Designing a minibinder against a DUF4180 protein

The target is a DUF4180 domain-containing protein from Labedella, possibly a single domain of it.

Target sequence: MESITYGENTVLLVDELGGALSTPDDATTLLEAAFSEHATVVAVPVGRFDPLFFDLSTGFAGEFLQKFVTYRIAIAIVGDISETIAGSAALSAFVVESNRGAHVWFVPDVSAIESLVGRLDPR

The starting binder is a helical protein of 88 residues: MEEDEEEREEIVAELFREMAKLLRKKLEESDESPEEIVAKVIREAVEDLAKSSGVDAEEVKRLLAEMYEFFTFFLLMLYERLRRERRQ

Backbone model:
Amino acid sequence: MESITYGENTVLLVDELGGALSTPDDATTLLEAAFSEHATVVAVPVGRFDPLFFDLSTGFAGEFLQKFVTYRIAIAIVGDISETIAGSAALSAFVVESNRGAHVWFVPDVSAIESLVGRLDPR
Amino acid sequence: MEEDEEEREEIVAELFREMAKLLRKKLEESDESPEEIVAKVIREAVEDLAKSSGVDAEEVKRLLAEMYEFFTFFLLMLYERLRRERRQ
Repeated sequence: MESITYGENTVLLVDELGGALSTPDDATTLLEAAFSEHATVVAVPVGRFDPLFFDLSTGFAGEFLQKFVTYRIAIAIVGDISETIAGSAALSAFVVESNRGAHVWFVPDVSAIESLVGRLDPR
Repeated sequence: MEEDEEEREEIVAELFREMAKLLRKKLEESDESPEEIVAKVIREAVEDLAKSSGVDAEEVKRLLAEMYEFFTFFLLMLYERLRRERRQ
């Protein structure tokens, strides 16, 4: 995994290729890597997620994302989800509200993270 | 049926919006614990949506119960952000 630094914030870049991310243990593994690299943000390519992640009723997203909120490391989900959102008003509303915050971001590409890190707490 | 699924999706979407609105209002008015505020927001959002949409309140409650854990996560995530903003 590579990283990018924006001022005081280091972004851990998760590889596009790898096993499907779908459990709280997968989130813990990423958080351990983030702590090792002193990252404040973990950027995960959208294709790394099990497709059921985007069906909010399964509980996958909630359990996975809650780990990042608990440990105060932001997660950016990177990629084009326009078709997925178009098929789910519930997901679309969640994405809109999530993107207004400082914990979970849905962005089209990694470069969009630069403007968002200013929302993070100092350290 | 697909029409029923679209209706459920729209109800859930509106629940997200209403819960976010109510949470912001309650944090301006109170220093209650996160658990207390979340419970109140959920209850009031169901009531408000049932009144405004004409959907049976019991159907809204059933749908919310199916996703209760996710809505709880969502509200706790927003609570953390909004508390931080108030302290600025």

The site is mostly helical. Target residues Leu56, Gly62, Leu65, Val69 and Phe94 form a largely nonpolar surface, flanked by Ser88, Ala89 and Ala90 in one direction and by Glu97, Arg100, His103 and Asp121 in another. The binder meets it with its first and third helices.

All structures and binding changes here are computational predictions, not measurements. Each mutant is made from the best design so far, called the reference, and compared with it. Edits always refer to the binder.

Q: Binder Arg84, in the third helix, lies against target Asp121 and forms a salt bridge with it. What does R84H do?

A: It gives a predicted gain, and the mutant becomes the reference. His84 still touches Asp121, now through a hydrogen bond. A compact polar side chain apparently serves here without a full positive charge.

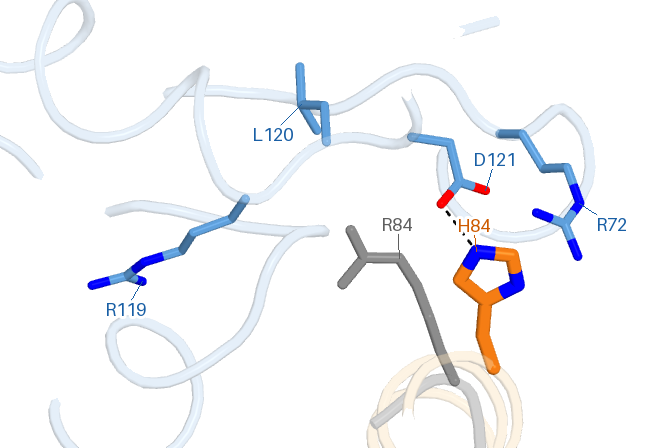
R84H near target Arg72, Arg119, Leu120 and Asp121, with the old side chain gray, the new one orange and target residues blue. In every panel, a dashed line is a polar contact in that particular model; only those that persist from model to model count as bonds in the text.

Q: Binder Phe16, in the first helix, touches target Leu56, Ala90, Ala93 and Phe94. In the third helix, Phe70 touches Leu56, Ala61, Gly62 and Phe94, while Leu76 has no steady partner. How do F16W, F70H and L76A fare together?

A: The predicted loss is large, and the reference stands. The binder cannot be placed reliably. Tryptophan may crowd the nonpolar patch and histidine may be too polar for it, but no single edit can be blamed.

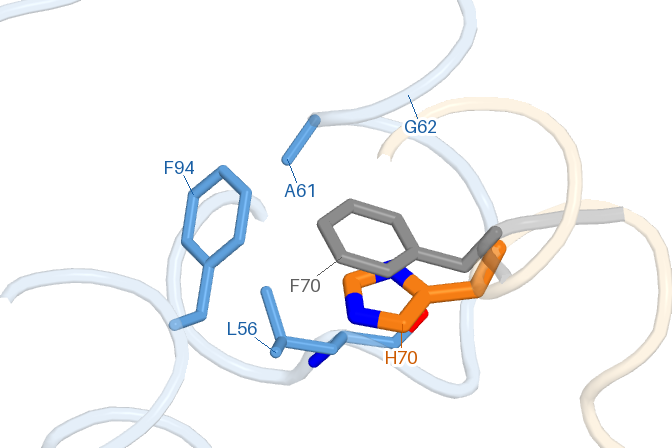
F70H overlaid on the earlier pose, with target Leu56, Ala61, Gly62 and Phe94.

Q: Binder Arg8, in the first helix, makes no lasting contact with the target. What follows from R8K?

A: Predicted binding is about the same, and the edit is not kept. Lys8 also stays clear of the target, so trading one positive side chain for another probably matters little.

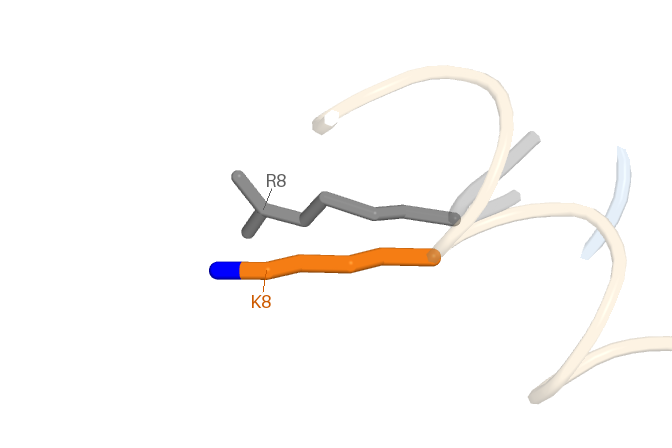
R8K, with no target residue near enough to draw.

Q: In the third helix, binder Phe73 sits against target Gly62, Leu65, Gln66 and Phe94. Arg81 touches Ala102 and hydrogen bonds to the backbone of Arg119. What about F73L with R81F?

A: A large predicted loss rules out the pair. No dependable pose emerges. Leucine may fill the space less well than a flat ring, and phenylalanine cannot make arginine's hydrogen bond, though the effects are not separated.

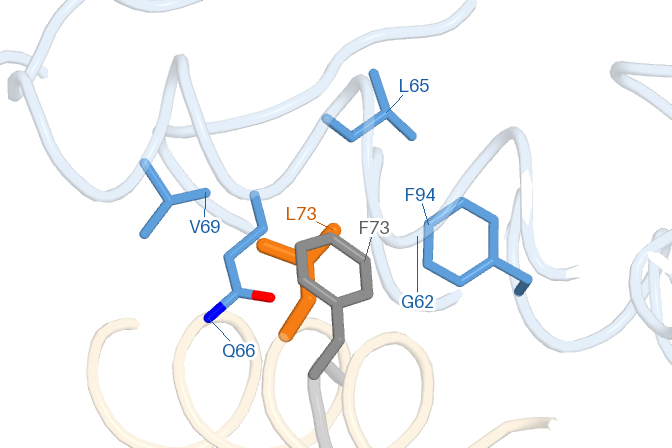
F73L among target Gly62, Leu65, Gln66, Val69 and Phe94.

Q: In the first helix, binder Glu9 hydrogen bonds to target Ser88 and the backbone of Ala89 and Ala90, and Ala13 rests on Ala89. Arg81 still reaches Ala102 and Arg119. What happens with E9D, A13K and R81W?

A: The mutant suffers a large predicted loss and is dropped. Its position on the target is uncertain. A long, charged lysine may not fit where alanine sat, and tryptophan adds bulk, but these are only candidate causes.

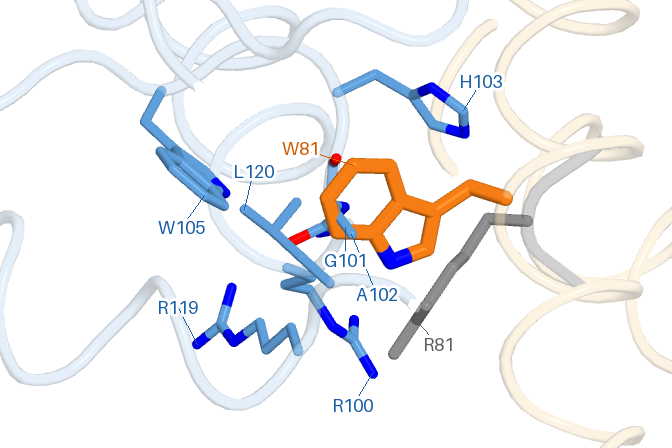
R81W overlaid on the earlier pose, with target Arg100 to His103, Trp105, Arg119 and Leu120.

Q: Binder Glu9 bonds to the target's Ser88 to Ala90 stretch, Glu66 in the third helix has no regular contact, and Phe70 covers Leu56, Ala61, Gly62 and Phe94. How does the set E9L, E66N and F70L compare?

A: It shows a large predicted loss, so the reference is unchanged. The complex has no trustworthy arrangement. A leucine side chain cannot accept hydrogen bonds at position 9 and offers less surface at position 70, and either could contribute.

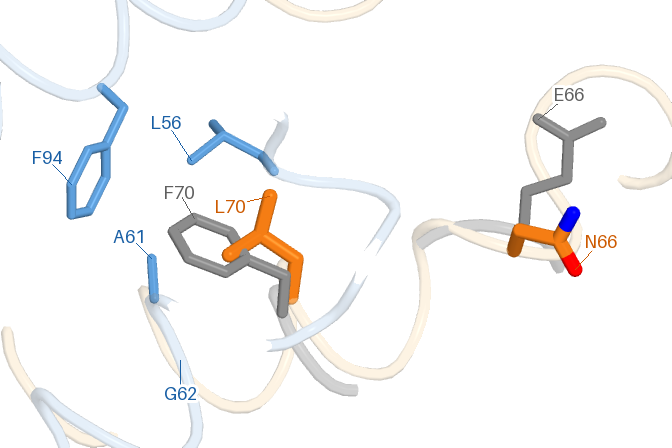
F70L and E66N overlaid on the earlier pose, with target Leu56, Ala61, Gly62 and Phe94.

Q: Binder Phe73 touches target Gly62, Leu65, Gln66 and Phe94. What is the effect of F73Y, which adds a hydroxyl to the ring?

A: This edit alone brings a large predicted loss and is discarded. The binder no longer settles into a credible pose. The ring probably occupies a snug, mostly nonpolar space with no room or partner for a hydroxyl.

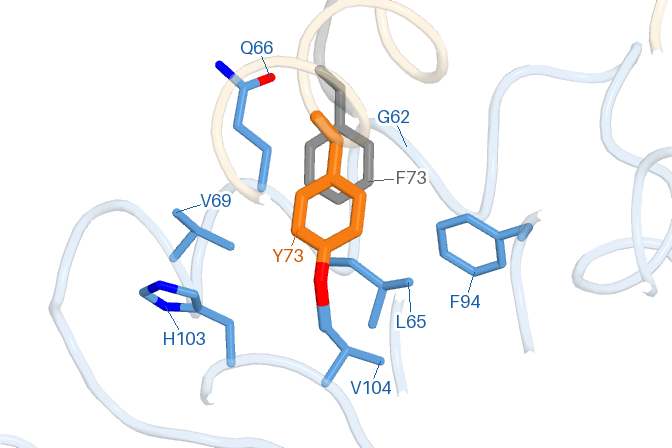
F73Y with target Gly62, Leu65, Gln66, Val69, Phe94, His103 and Val104.

Q: Binder Glu9 bonds to target Ser88, Ala89 and Ala90, Arg81 reaches Ala102 and Arg119, and His84 hydrogen bonds to Asp121. What comes of E9D, R81Y and H84R?

A: The result is a predicted gain, and all three edits enter the reference, restoring the original Arg84. Asp9 keeps the hydrogen bonds and also nestles against Ala89 and Ala90. Tyr81 lies on the target loop at Gly101 and Ala102. Arg84 touches Asp121 without the histidine's hydrogen bond, and binder Met67 loses target Ser57.

The shorter acid may draw the helix closer, and the ring may suit the small loop residues, but the credit cannot be divided. Aspartate at position 9 is evidently tolerated, so the earlier loss involving E9D probably arose from its companions.

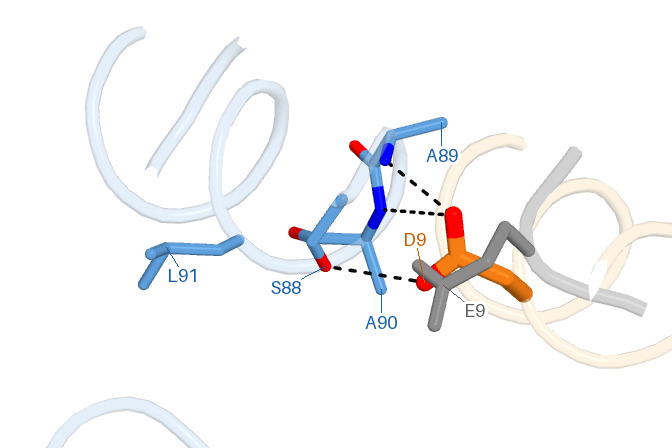
E9D beside target Ser88, Ala89, Ala90 and Leu91.

Q: Binder Phe16 contacts target Leu56, Ala90, Ala93 and Phe94, and Phe73 contacts Gly62, Leu65, Gln66 and Phe94. What do F16A and F73L do?

A: Together they cause a large predicted loss, and neither is kept. The docking is unreliable. Both edits shrink side chains that meet Phe94, which plausibly leaves the center of the interface underfilled.

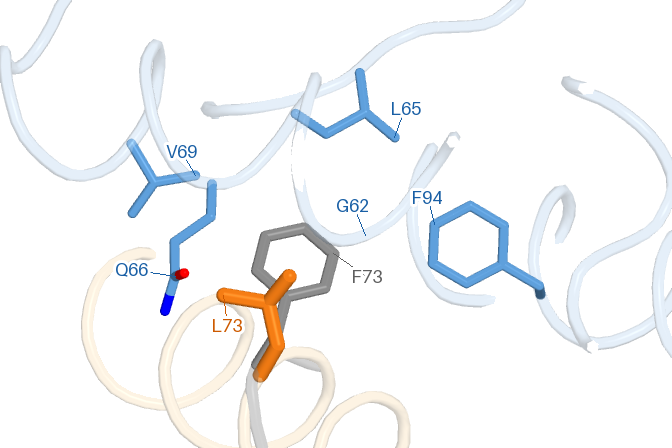
F73L overlaid on the earlier pose, with target Gly62, Leu65, Gln66, Val69 and Phe94.

Q: Binder Ala20, in the first helix, rests against target Glu97. How does A20R fare?

A: There is a plain predicted loss, and alanine stays. Arg20 forms a salt bridge with Glu97 but also presses against target Arg100. Repulsion between the positive charges may outweigh the new pairing.

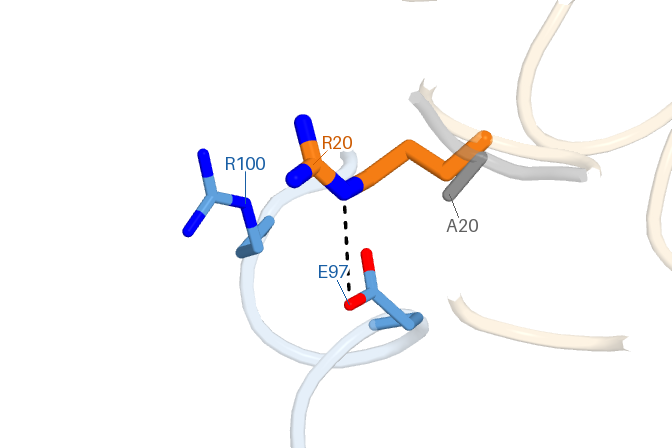
A20R with target Glu97 and Arg100.

Q: Binder Ala13 touches target Ala89, and Gln88, at the binder's tail, just grazes Asp121. What is expected of A13L with Q88L?

A: A large predicted loss leaves the reference in place. Leu13 reaches Ala89 and Ala90, while Leu88 has no steady contact. Elsewhere, binder Phe16 loses Ala93, Ala20 loses Glu97 and Phe73 trades Gly62 for Val104, while Met67 gains Ser57 and Tyr81 gains Arg100. The larger residue at 13 may wedge the first helix away, though it is not tested alone.

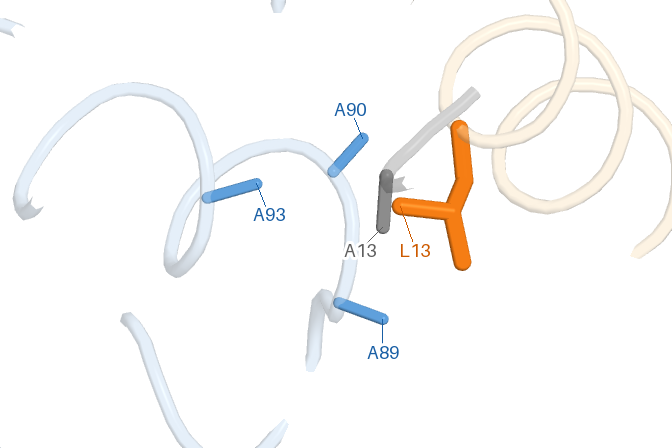
A13L with target Ala89, Ala90 and Ala93.

Q: Along the first helix, binder Glu10 brushes target Ala89, Val12 touches Ala90, and Phe16 meets Leu56, Ala90, Ala93 and Phe94. What about E10D, V12T and F16Y?

A: The trio is set aside after a large predicted loss. No convincing binding position is found. Threonine and tyrosine both bring hydroxyls to nonpolar contacts, a possible cost that cannot be pinned on either.

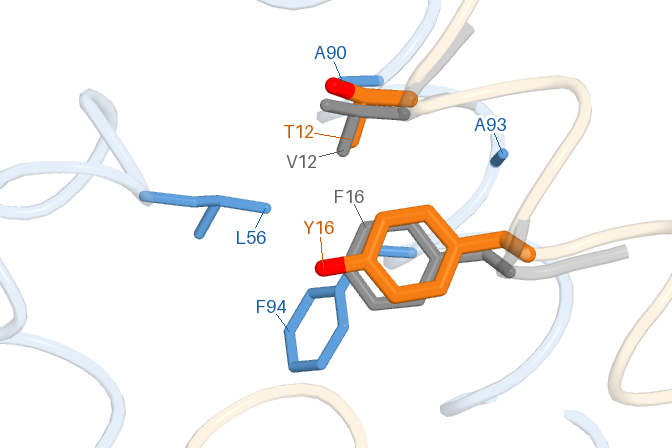
F16Y and V12T with target Leu56, Ala90, Ala93 and Phe94.

Q: Binder Phe16 spans target Leu56, Ala90, Ala93 and Phe94, and Glu80, in the third helix, only skims His103. How do F16L and E80S compare with the reference?

A: They yield a predicted gain, and both are carried forward. Leu16 retains just Ala93 and Phe94, while Ser80 hydrogen bonds to His103. Binder Met67 regains Ser57, and Phe70 loses Ala61. The new hydrogen bond may help, and a medium-sized nonpolar residue seems enough at 16, but neither edit is isolated.

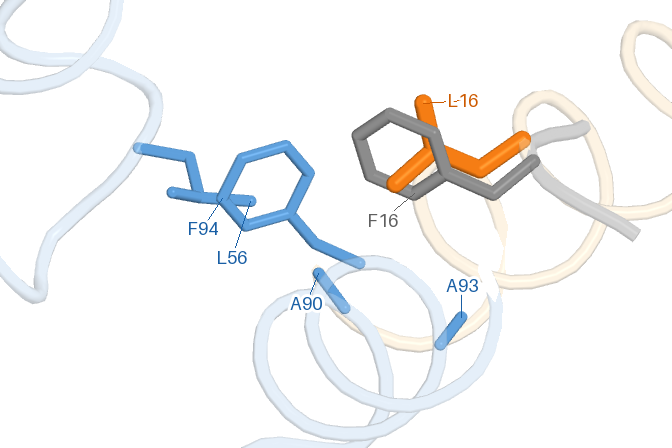
F16L with target Leu56, Ala90, Ala93 and Phe94.

Q: Binder Ala20 still touches target Glu97, and Val60, in the third helix, has no consistent target contact. What does A20R do alongside V60I?

A: The pair registers a plain predicted loss and is not adopted. Ile60 stays off the target. Arg20 bridges to Glu97 near Arg100, while binder Arg24 loses its own bridge to Glu97 and moves away from Arg100. Asp9 gains contact with Ala90, and Phe70 loses Gly62. As with A20R alone, crowding of positive charge is a likely cost.

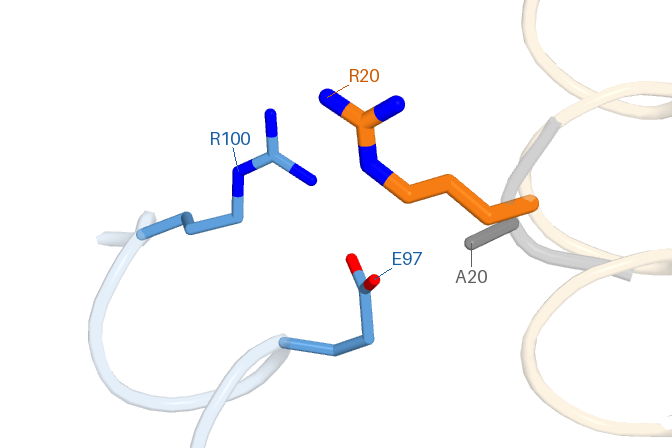
A20R beside target Glu97 and Arg100.

Q: Binder Val12 leans on target Ala90. What does V12I change?

A: Predicted binding is essentially unchanged, so valine remains. Ile12 touches the same alanine, and binder Arg84 is no longer close to target Arg72. The extra carbon seems to fit without finding a new partner.

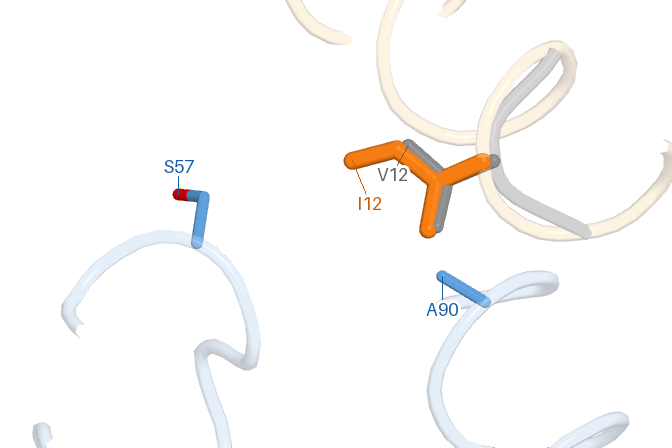
V12I with target Ser57 and Ala90.

Q: In the third helix, binder Glu69 sits near the like charge of target Glu63, and Met77 reaches Val69, Ser98, His103 and Val104. What results from E69N and M77I?

A: The outcome is a plain predicted loss, and the reference holds. Asn69 has no steady contact, and Ile77 keeps Val69 and His103 but loses Ser98 and Val104. Binder Tyr81 gains Arg100, and Arg84 moves away from Arg72. Branched isoleucine probably lacks methionine's reach, which may cost more than removing the repulsion saves.

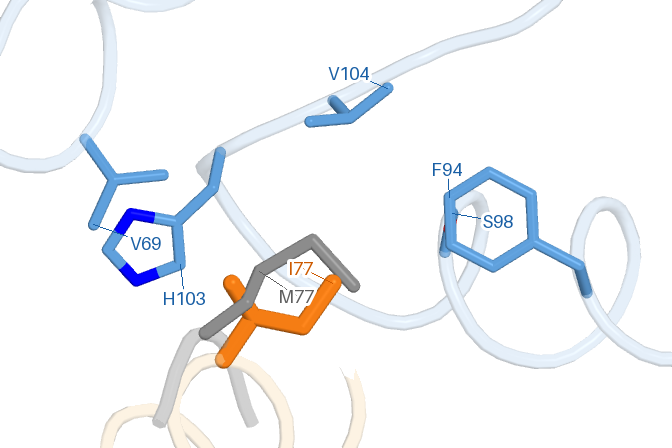
M77I with target Val69, Phe94, Ser98, His103 and Val104.

The best design overall is the reference reached with F16L and E80S. It differs from the start by E9D, F16L, E80S and R81Y, and shows a large predicted gain over it, with a confidently modelled interface.

Final sequence: MEEDEEERDEIVAELLREMAKLLRKKLEESDESPEEIVAKVIREAVEDLAKSSGVDAEEVKRLLAEMYEFFTFFLLMLYSYLRRERRQ

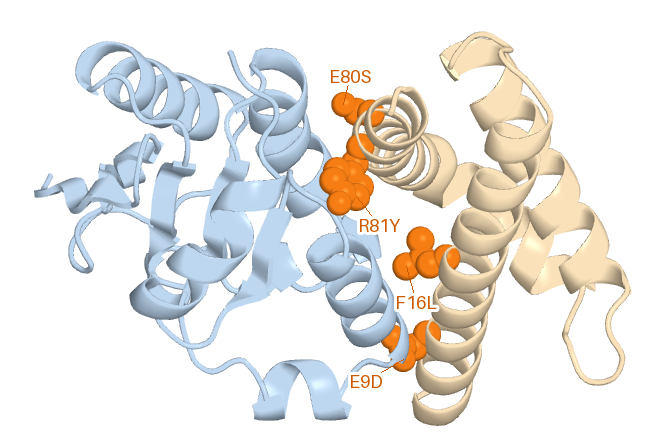
The final complex, with the target pale blue, the binder pale orange and side chains that differ from the start as orange spheres.

For this target, the predictions favor a nonpolar core around target Phe94, made of binder Leu16, Phe70, Phe73 and Phe74, with Met67 and the long, flexible Met77 alongside. The clearest preference is for phenylalanine at 73, where even tyrosine is costly. Support for Phe70 and Met77 comes from combined edits, while Met67 and Phe74 are never varied.

Around that core, they favor an acid at binder position 9 to bond with target Ser88 and the neighboring backbone, valine or isoleucine at 12, and alanine at 13 and 20. Binder Arg24 pairs with target Glu97, Ser80 bonds to His103, and Tyr81 covers Gly101 and Ala102. Histidine or arginine at 84 can meet Asp121, with histidine ahead in the only direct comparison.

The predictions argue against arginine at 20, close to target Arg100. Less directly, they discourage larger residues at 13, very small or bulkier side chains at 16, and polar groups in the core.